# Edits to a minibinder against a Bradyrhizobium sensor histidine kinase

The target was a sensor histidine kinase from Bradyrhizobium, possibly a single domain of it.

Target sequence: AVDRSSRLVRQLLTIARLDSETVDAPLAPVAVGPILEEIVAATPRHERTTVTIDSSVRAMVLNTNADCLQLALRNLHENAMQYTSEGRVVWMARGNAIAIEDEGPGIPADELDQIGKRFFRGRLRSPVGSGLGLAIVKLALARVGAKLTISNREGRSGTRSELTFDV

Starting binder sequence: SDEEEERLFEKVEEAFEDFLDAREEAIREILRRRGGGGDEEFDEDNLNIDLDEEEEEELAKAMRKPLRRLRRAVHEYERYVRRKRAAQ

Backbone model:
């Protein structure tokens, strides 16, 4: 079995290589639902965690790069599974954004402000996610003109990670 | 715990940090030349920077050495893990 560290290292090299290329990532219509269904089915979860792919995202089609999208979604999902020991994890869409919400402990406010900056410098000690996983997501999204936003859920515990696509 | 695996993983993390630092430095230099005085701001939180073809080639050249170092660190880690699994 391939452990998480080995997979992260391979994904890291893959995306770093692609980031260094001068050729644009090809864009095409990509159905989001099937990608998420495959990711959810392939990712172990704690027995007390439930995972839902909302109908809003299940029907979503994006003009993007399928490999970059899959890489970003997989790493975000794995983070949610790693740091959610119980409760709901929900994939959903709103407008041109895809989001994953969990019912975990959330992120202290002072750490939220630092996440994007510190993750790219490799000093990640937060239980929210590994620095490599989030860095992989940010590089993959950069290739397709998308952005990552991480916040706490309004009025309840848990984290929301949102991918916002241009157009 | 496996101290050698941890050490090699840390080397991958360090090489990746160096890769990101080199990437930021290269982009800052490109933007500085656009503005003639560095008026354009590099957003550390948003890596989505529109570069023209010449600028993309410049970035790719700057990243060749950092990428080579990262690849070497990754291969060293993978070689160790592969040998460890074969011994089990």

Nothing was measured experimentally; all structures and effects on binding are model predictions.

## Trial 1: F16I + R85V

Phe16, in the binder's first helix, lay against target Leu12, Leu132, Ala135 and Leu139, while Arg85, in the second, grazed target Ala1. The pair was predicted to diminish binding sharply. No reliable complex emerged, perhaps because isoleucine was too small to span that hydrophobic patch.

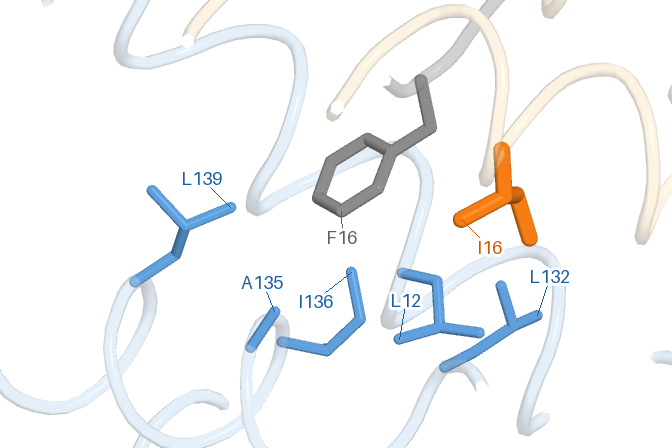
F16I near target Leu12, Leu132, Ala135 and Leu139, with the old side chain gray, the new orange and target residues blue. Here and below, any dashes link polar atoms that lie close in one sampled model; the text goes by what most predictions agree on, which may be fewer bonds.

## Trial 2: M63F + R71F

On the binder's second helix, Met63 brushed target Ser20 and Arg71 rested on target Leu13. The calculation strongly disfavored the two phenylalanines. The variant could not be placed with confidence, leaving the cause unresolved.

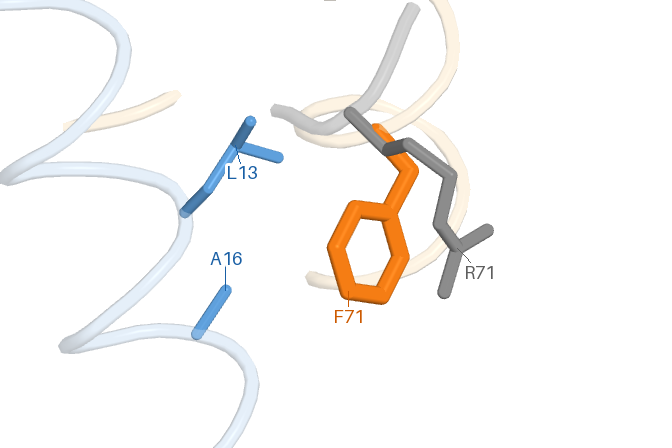
R71F beside target Leu13 and Ala16.

## Trial 3: N46D + A60L

Binder loop residue Asn46 had no stable contact, and Ala60, in the second helix, only skimmed target Ser20 and Thr22. Predicted binding diminished. Asp46 paired with target Lys147 and Leu60 met target Thr22, while binder Leu67 lost target Arg17. These mostly added contacts did not explain the decline.

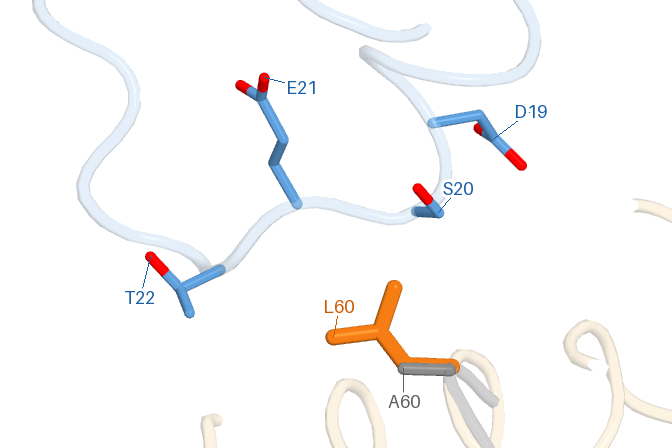
A60L near target Asp19, Ser20 and Thr22.

## Trial 4: E25D + L47Y

Binder Glu25, in the first helix, had no lasting contact; loop residue Leu47 leaned on target Lys138 and Leu139. Predicted binding was essentially unchanged, and the parent stayed. Asp25 remained free and Tyr47 kept both partners, suggesting room for a ring.

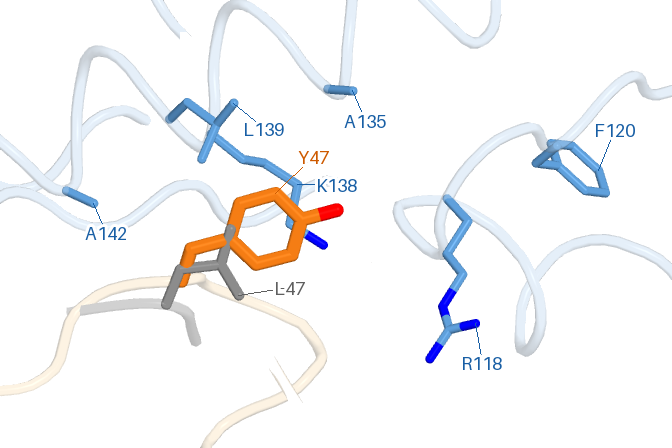
L47Y beside target Lys138 and Leu139.

## Trial 5: R23L + E57N

Arg23, in the binder's first helix, formed a salt bridge with target Asp19 and touched target Leu139; Glu57, in the second, had no steady partner. The edits were heavily disfavored by the calculation, which found no dependable pose. Removing the charge opposite Asp19 was a plausible cause.

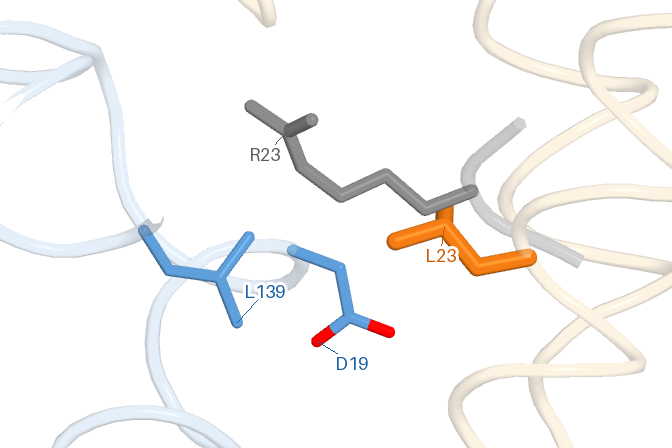
R23L near target Asp19 and Leu139.

## Trial 6: E17L + N48Q

Binder Glu17, in the first helix, lay against target Arg121, and loop residue Asn48 against target Ala142 and Gly145. The pair was predicted to boost binding and was carried forward. Leu17 still contacted Arg121, while Gln48 kept Ala142 and hydrogen-bonded to the backbone of target Ala146, possibly through its longer reach. Binder Asp18 and Asp43 gained salt bridges with target Arg121 and Lys147, respectively. Neither edit was tested alone.

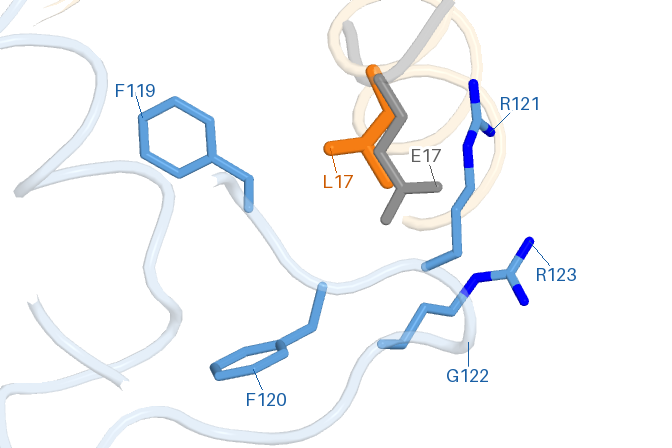
E17L beside target Phe120 and Arg121.

## Trial 7: N46L + V74A

In the new parent, binder Asn46 touched target Lys147 and hydrogen-bonded to the backbone of target Leu148. Val74, in the second helix, covered target Val9 and Leu13. The calculation was indifferent, so the parent was retained. Leu46 disengaged and Ala74 kept only Leu13, but a new salt bridge from binder Asp45 to target Lys138 may have compensated.

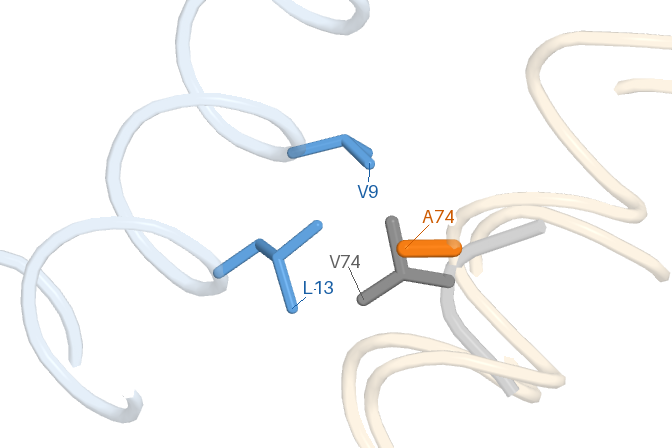
V74A near target Val9 and Leu13.

## Trial 8: F19Y + E24A

In the binder's first helix, Phe19 sat on target Ala16 and Glu24 paired with target Arg118. The calculation disfavored this variant. Tyr19 added hydrogen bonds to target Asp19, Ser20 and the Ala16 backbone, but Ala24 made no contact, and the binder loop lost bonds to target Lys147 and Leu148. The losses may have outweighed the gains.

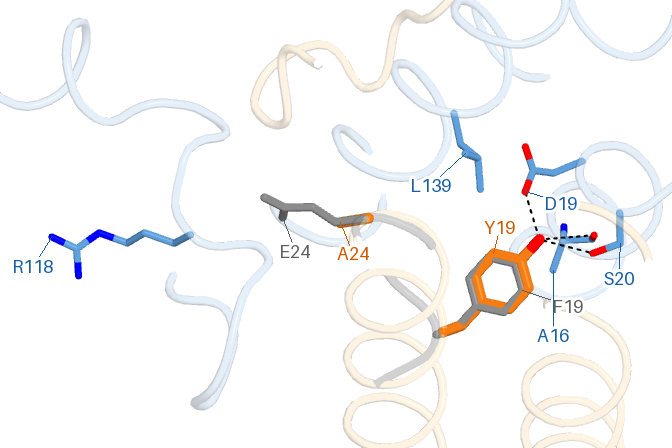
F19Y + E24A near target Ala16, Asp19, Ser20 and Arg118.

## Trial 9: E44D + R71H

Binder Glu44, in the loop, lacked a steady partner, and Arg71 rested on target Leu13. Predicted binding received a boost, and this variant became the parent. Asp44 merely grazed target Gly116, whereas His71 kept Leu13 and hydrogen-bonded to target Arg17. Removing a positive charge near that arginine probably helped.

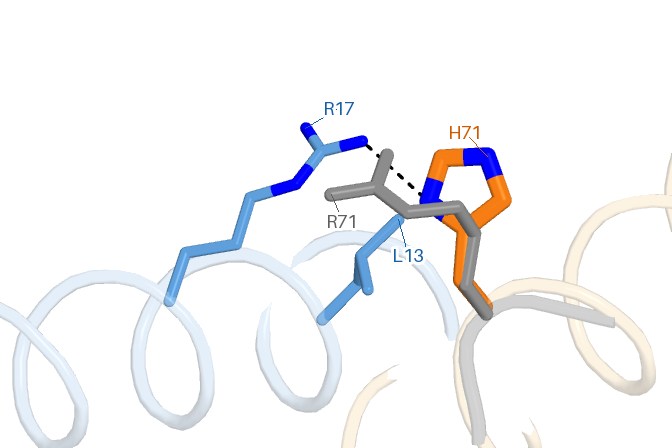
R71H beside target Leu13 and Arg17.

## Trial 10: Q48W + L67N

Binder Gln48 touched target Ala142 and bonded to the target Ala146 backbone; Leu67, in the second helix, lay across target Ala16 and Arg17. The edits were predicted to diminish binding greatly. Trp48 met target Ala142 and Gly145 without that bond, and Asn67 bonded to the Ala16 backbone but lost Arg17. Several hydrophobic contacts of the first helix also vanished, suggesting a wider disturbance.

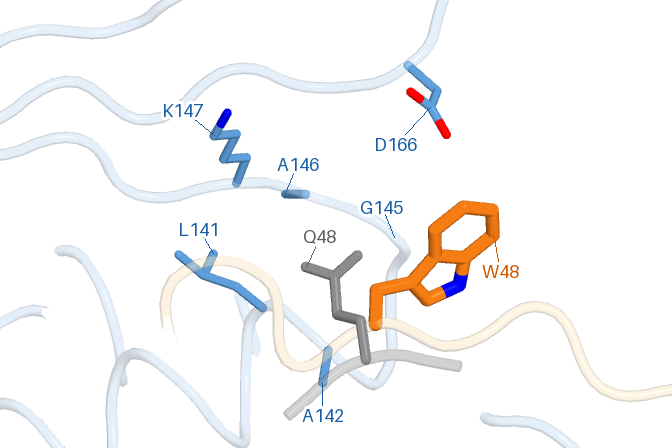
Q48W near target Ala142, Gly145 and Ala146.

## Trial 11: F9L + N46E

Phe9, in the binder's first helix, covered target Ser5, Leu8 and Val9, while Asn46 now only brushed target Lys138, Lys147 and Leu148. The calculation strongly disfavored the pair. Leu9 scarcely reached the target and Glu46 had no stable contact. New loop salt bridges apparently could not replace the ring's broad surface.

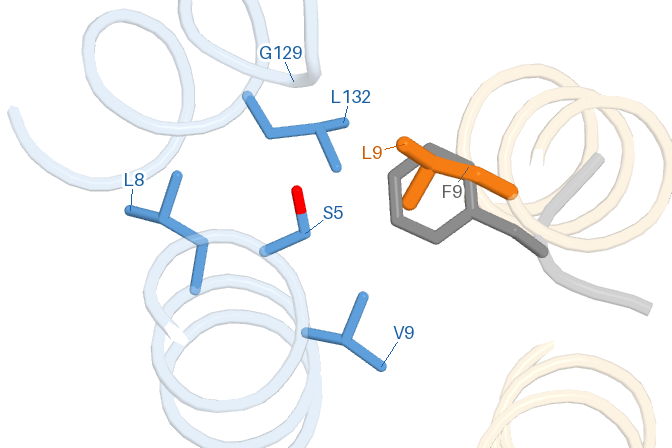
F9L near target Ser5, Leu8 and Val9.

## Trial 12: F16H + E56F

Binder Phe16 contacted target Leu12, Ile15, Leu132, Ala135 and Leu139; Glu56, in the second helix, sat near the like-charged target Asp24. Predicted binding diminished steeply, and no trustworthy pose was obtained. A smaller, polar ring probably suited this hydrophobic patch poorly, although E56F may have contributed.

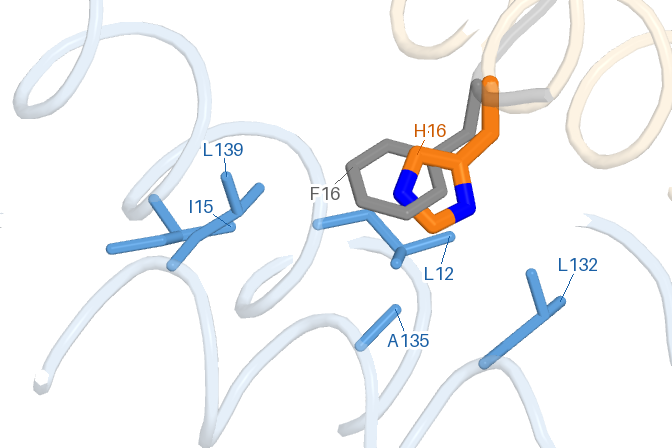
F16H laid onto the parent's pose, near target Leu12, Ile15, Leu132, Ala135 and Leu139.

## Trial 13: F19Y + Q48E

Binder Phe19 rested on target Ala16, and Gln48 engaged target Ala142 and the Ala146 backbone. This combination was disfavored by the calculation. Tyr19 hydrogen-bonded to target Asp19 and the Ala16 backbone. Glu48 traded its parent's contacts for target Gly145 and approached target Asp166, where repulsion was likely. F19Y, shared with trial 8, may also have carried a cost.

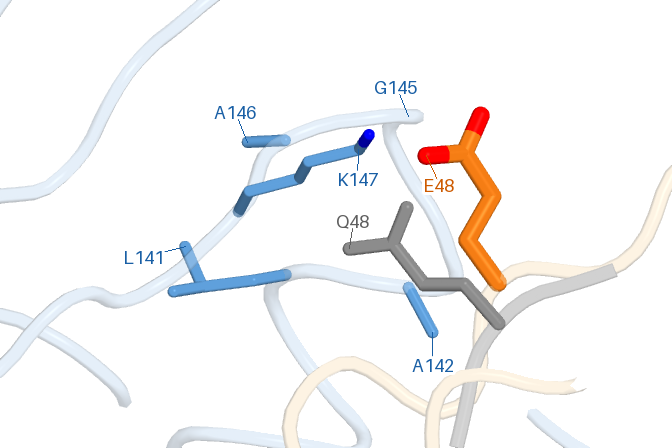
Q48E near target Ala142, Gly145 and Ala146.

## Trial 14: E56R + H71E

Binder Glu56 lay close to target Asp24, while His71 touched target Leu13 and bonded to target Arg17. The calculation favored the pair, which was adopted into the parent. Arg56 formed a salt bridge with Asp24 and a hydrogen bond to the target Thr22 backbone. Glu71 kept Leu13 and formed a salt bridge with Arg17. Better charge matching was the likely reason, though the two contributions were not separated.

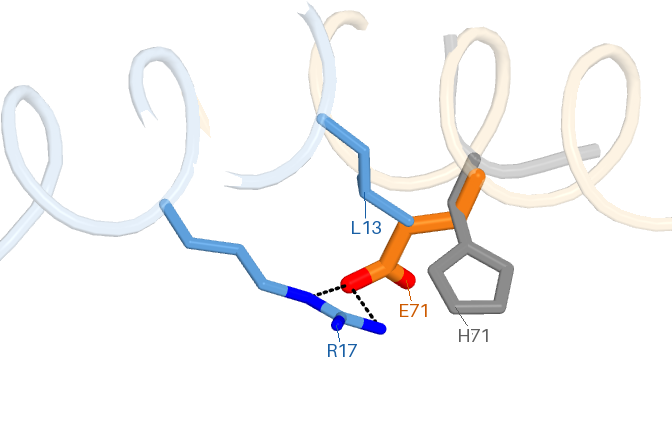
H71E beside target Leu13 and Arg17.

## Trial 15: R23Y + R56H

Binder Arg23 paired with target Asp19 and touched target Leu139; Arg56 held target Asp24 and Thr22. Replacing both was predicted to diminish binding severely. Tyr23 lay against target Asp19 and Phe120, His56 disengaged, and binder Phe16 lost target Ala135 and Leu139. Losing two salt bridges may have unsettled the central packing.

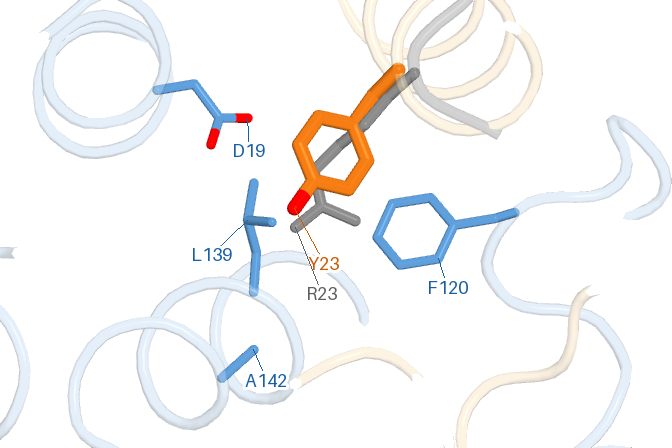
R23Y near target Asp19, Phe120 and Leu139.

## Trial 16: D43E + L47Y

In the binder loop, Asp43 paired with target Lys147 and Leu47 contacted target Lys138 and Leu139. The calculation showed no clear preference, and the parent stood. Tyr47 preserved both contacts, while Glu43 only skimmed target Gly116, suggesting that the salt bridge was dispensable.

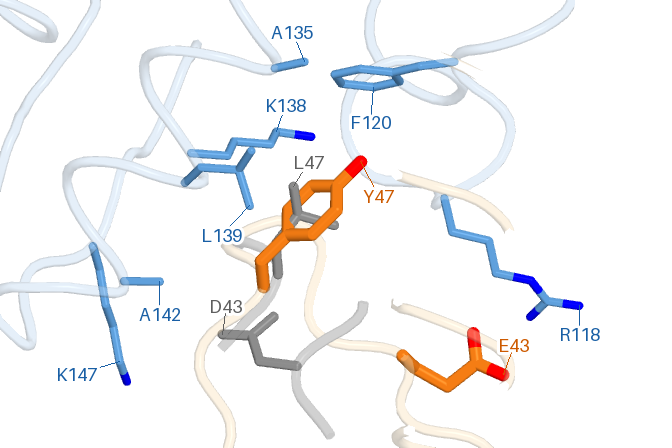
D43E + L47Y near target Lys138, Leu139 and Lys147.

## Trial 17: F19A + L67I

Binder Phe19 and Leu67 both lay on target Ala16, with Leu67 also reaching target Arg17. The edits were strongly disfavored by the calculation. Ala19 lost contact, Ile67 kept only Ala16, and the loop shed several interactions. Thinner hydrophobic cover over this target helix was a likely cause.

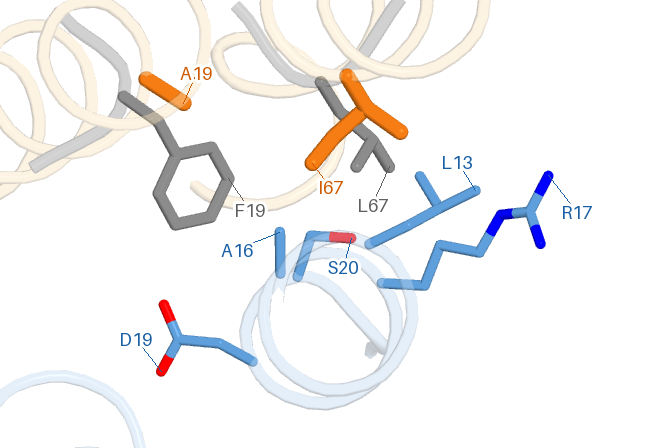
F19A + L67I near target Ala16 and Arg17.

## Trial 18: L47Y + D50K

Binder Leu47 leaned on target Lys138 and Leu139, while Asp50, also in the loop, had no regular partner. Predicted binding held about level, and neither edit was kept. Tyr47 again retained both contacts and Lys50 stayed unengaged, consistent with two tolerant positions.

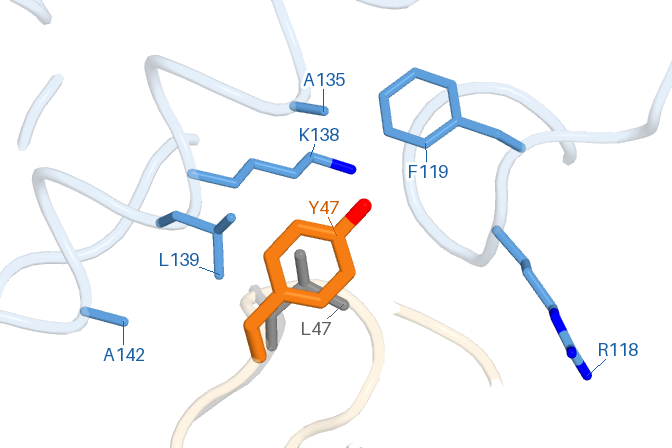
L47Y near target Lys138, Leu139 and Ala142.

## The final design

The best design came from trial 14 and carried E17L + E44D + N48Q + E56R + R71E relative to the start. It was predicted to boost binding greatly over the starting design, and its interface was modelled with confidence.

Final binder sequence: SDEEEERLFEKVEEAFLDFLDAREEAIREILRRRGGGGDEEFDDDNLQIDLDEEEREELAKAMRKPLRRLERAVHEYERYVRRKRAAQ

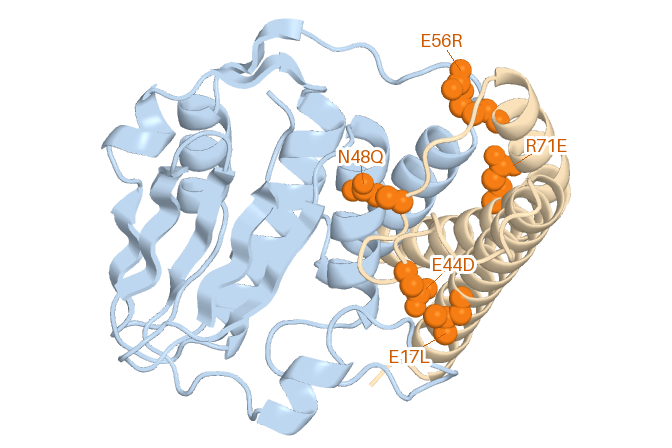
The final complex, with the target pale blue, the binder pale orange and side chains differing from the start as orange spheres.

## What the predictions favor

Because edits came in pairs, preferences at single positions were inferred. The predictions favored large hydrophobic binder residues over the target's helices: Phe9 on target Leu8 and Val9, Phe16 on target Leu12, Leu132, Ala135 and Leu139, and Phe19 and Leu67 around target Ala16. Every variant that shrank, reshaped or added polarity to one of these was disfavored.

Around that core, the calculation favored complementary charges: binder Arg23 and Arg56 opposite target Asp19 and Asp24, and binder Glu71 opposite target Arg17. Target Arg121 was met by binder Leu17 and the acidic Glu14, Asp18 and Asp21, and target Arg118 by binder Glu24. At binder position 48, neutral glutamine bonded to the target backbone, whereas variants with tryptophan or glutamate fared worse.

Binder position 47 accepted leucine or tyrosine, and positions 25, 43, 50 and 74 tolerated the substitutions tried. The predictions argued against thinning the hydrophobic core, removing the arginines that faced target aspartates, placing like charges together, or assuming that an extra contact meant a better design.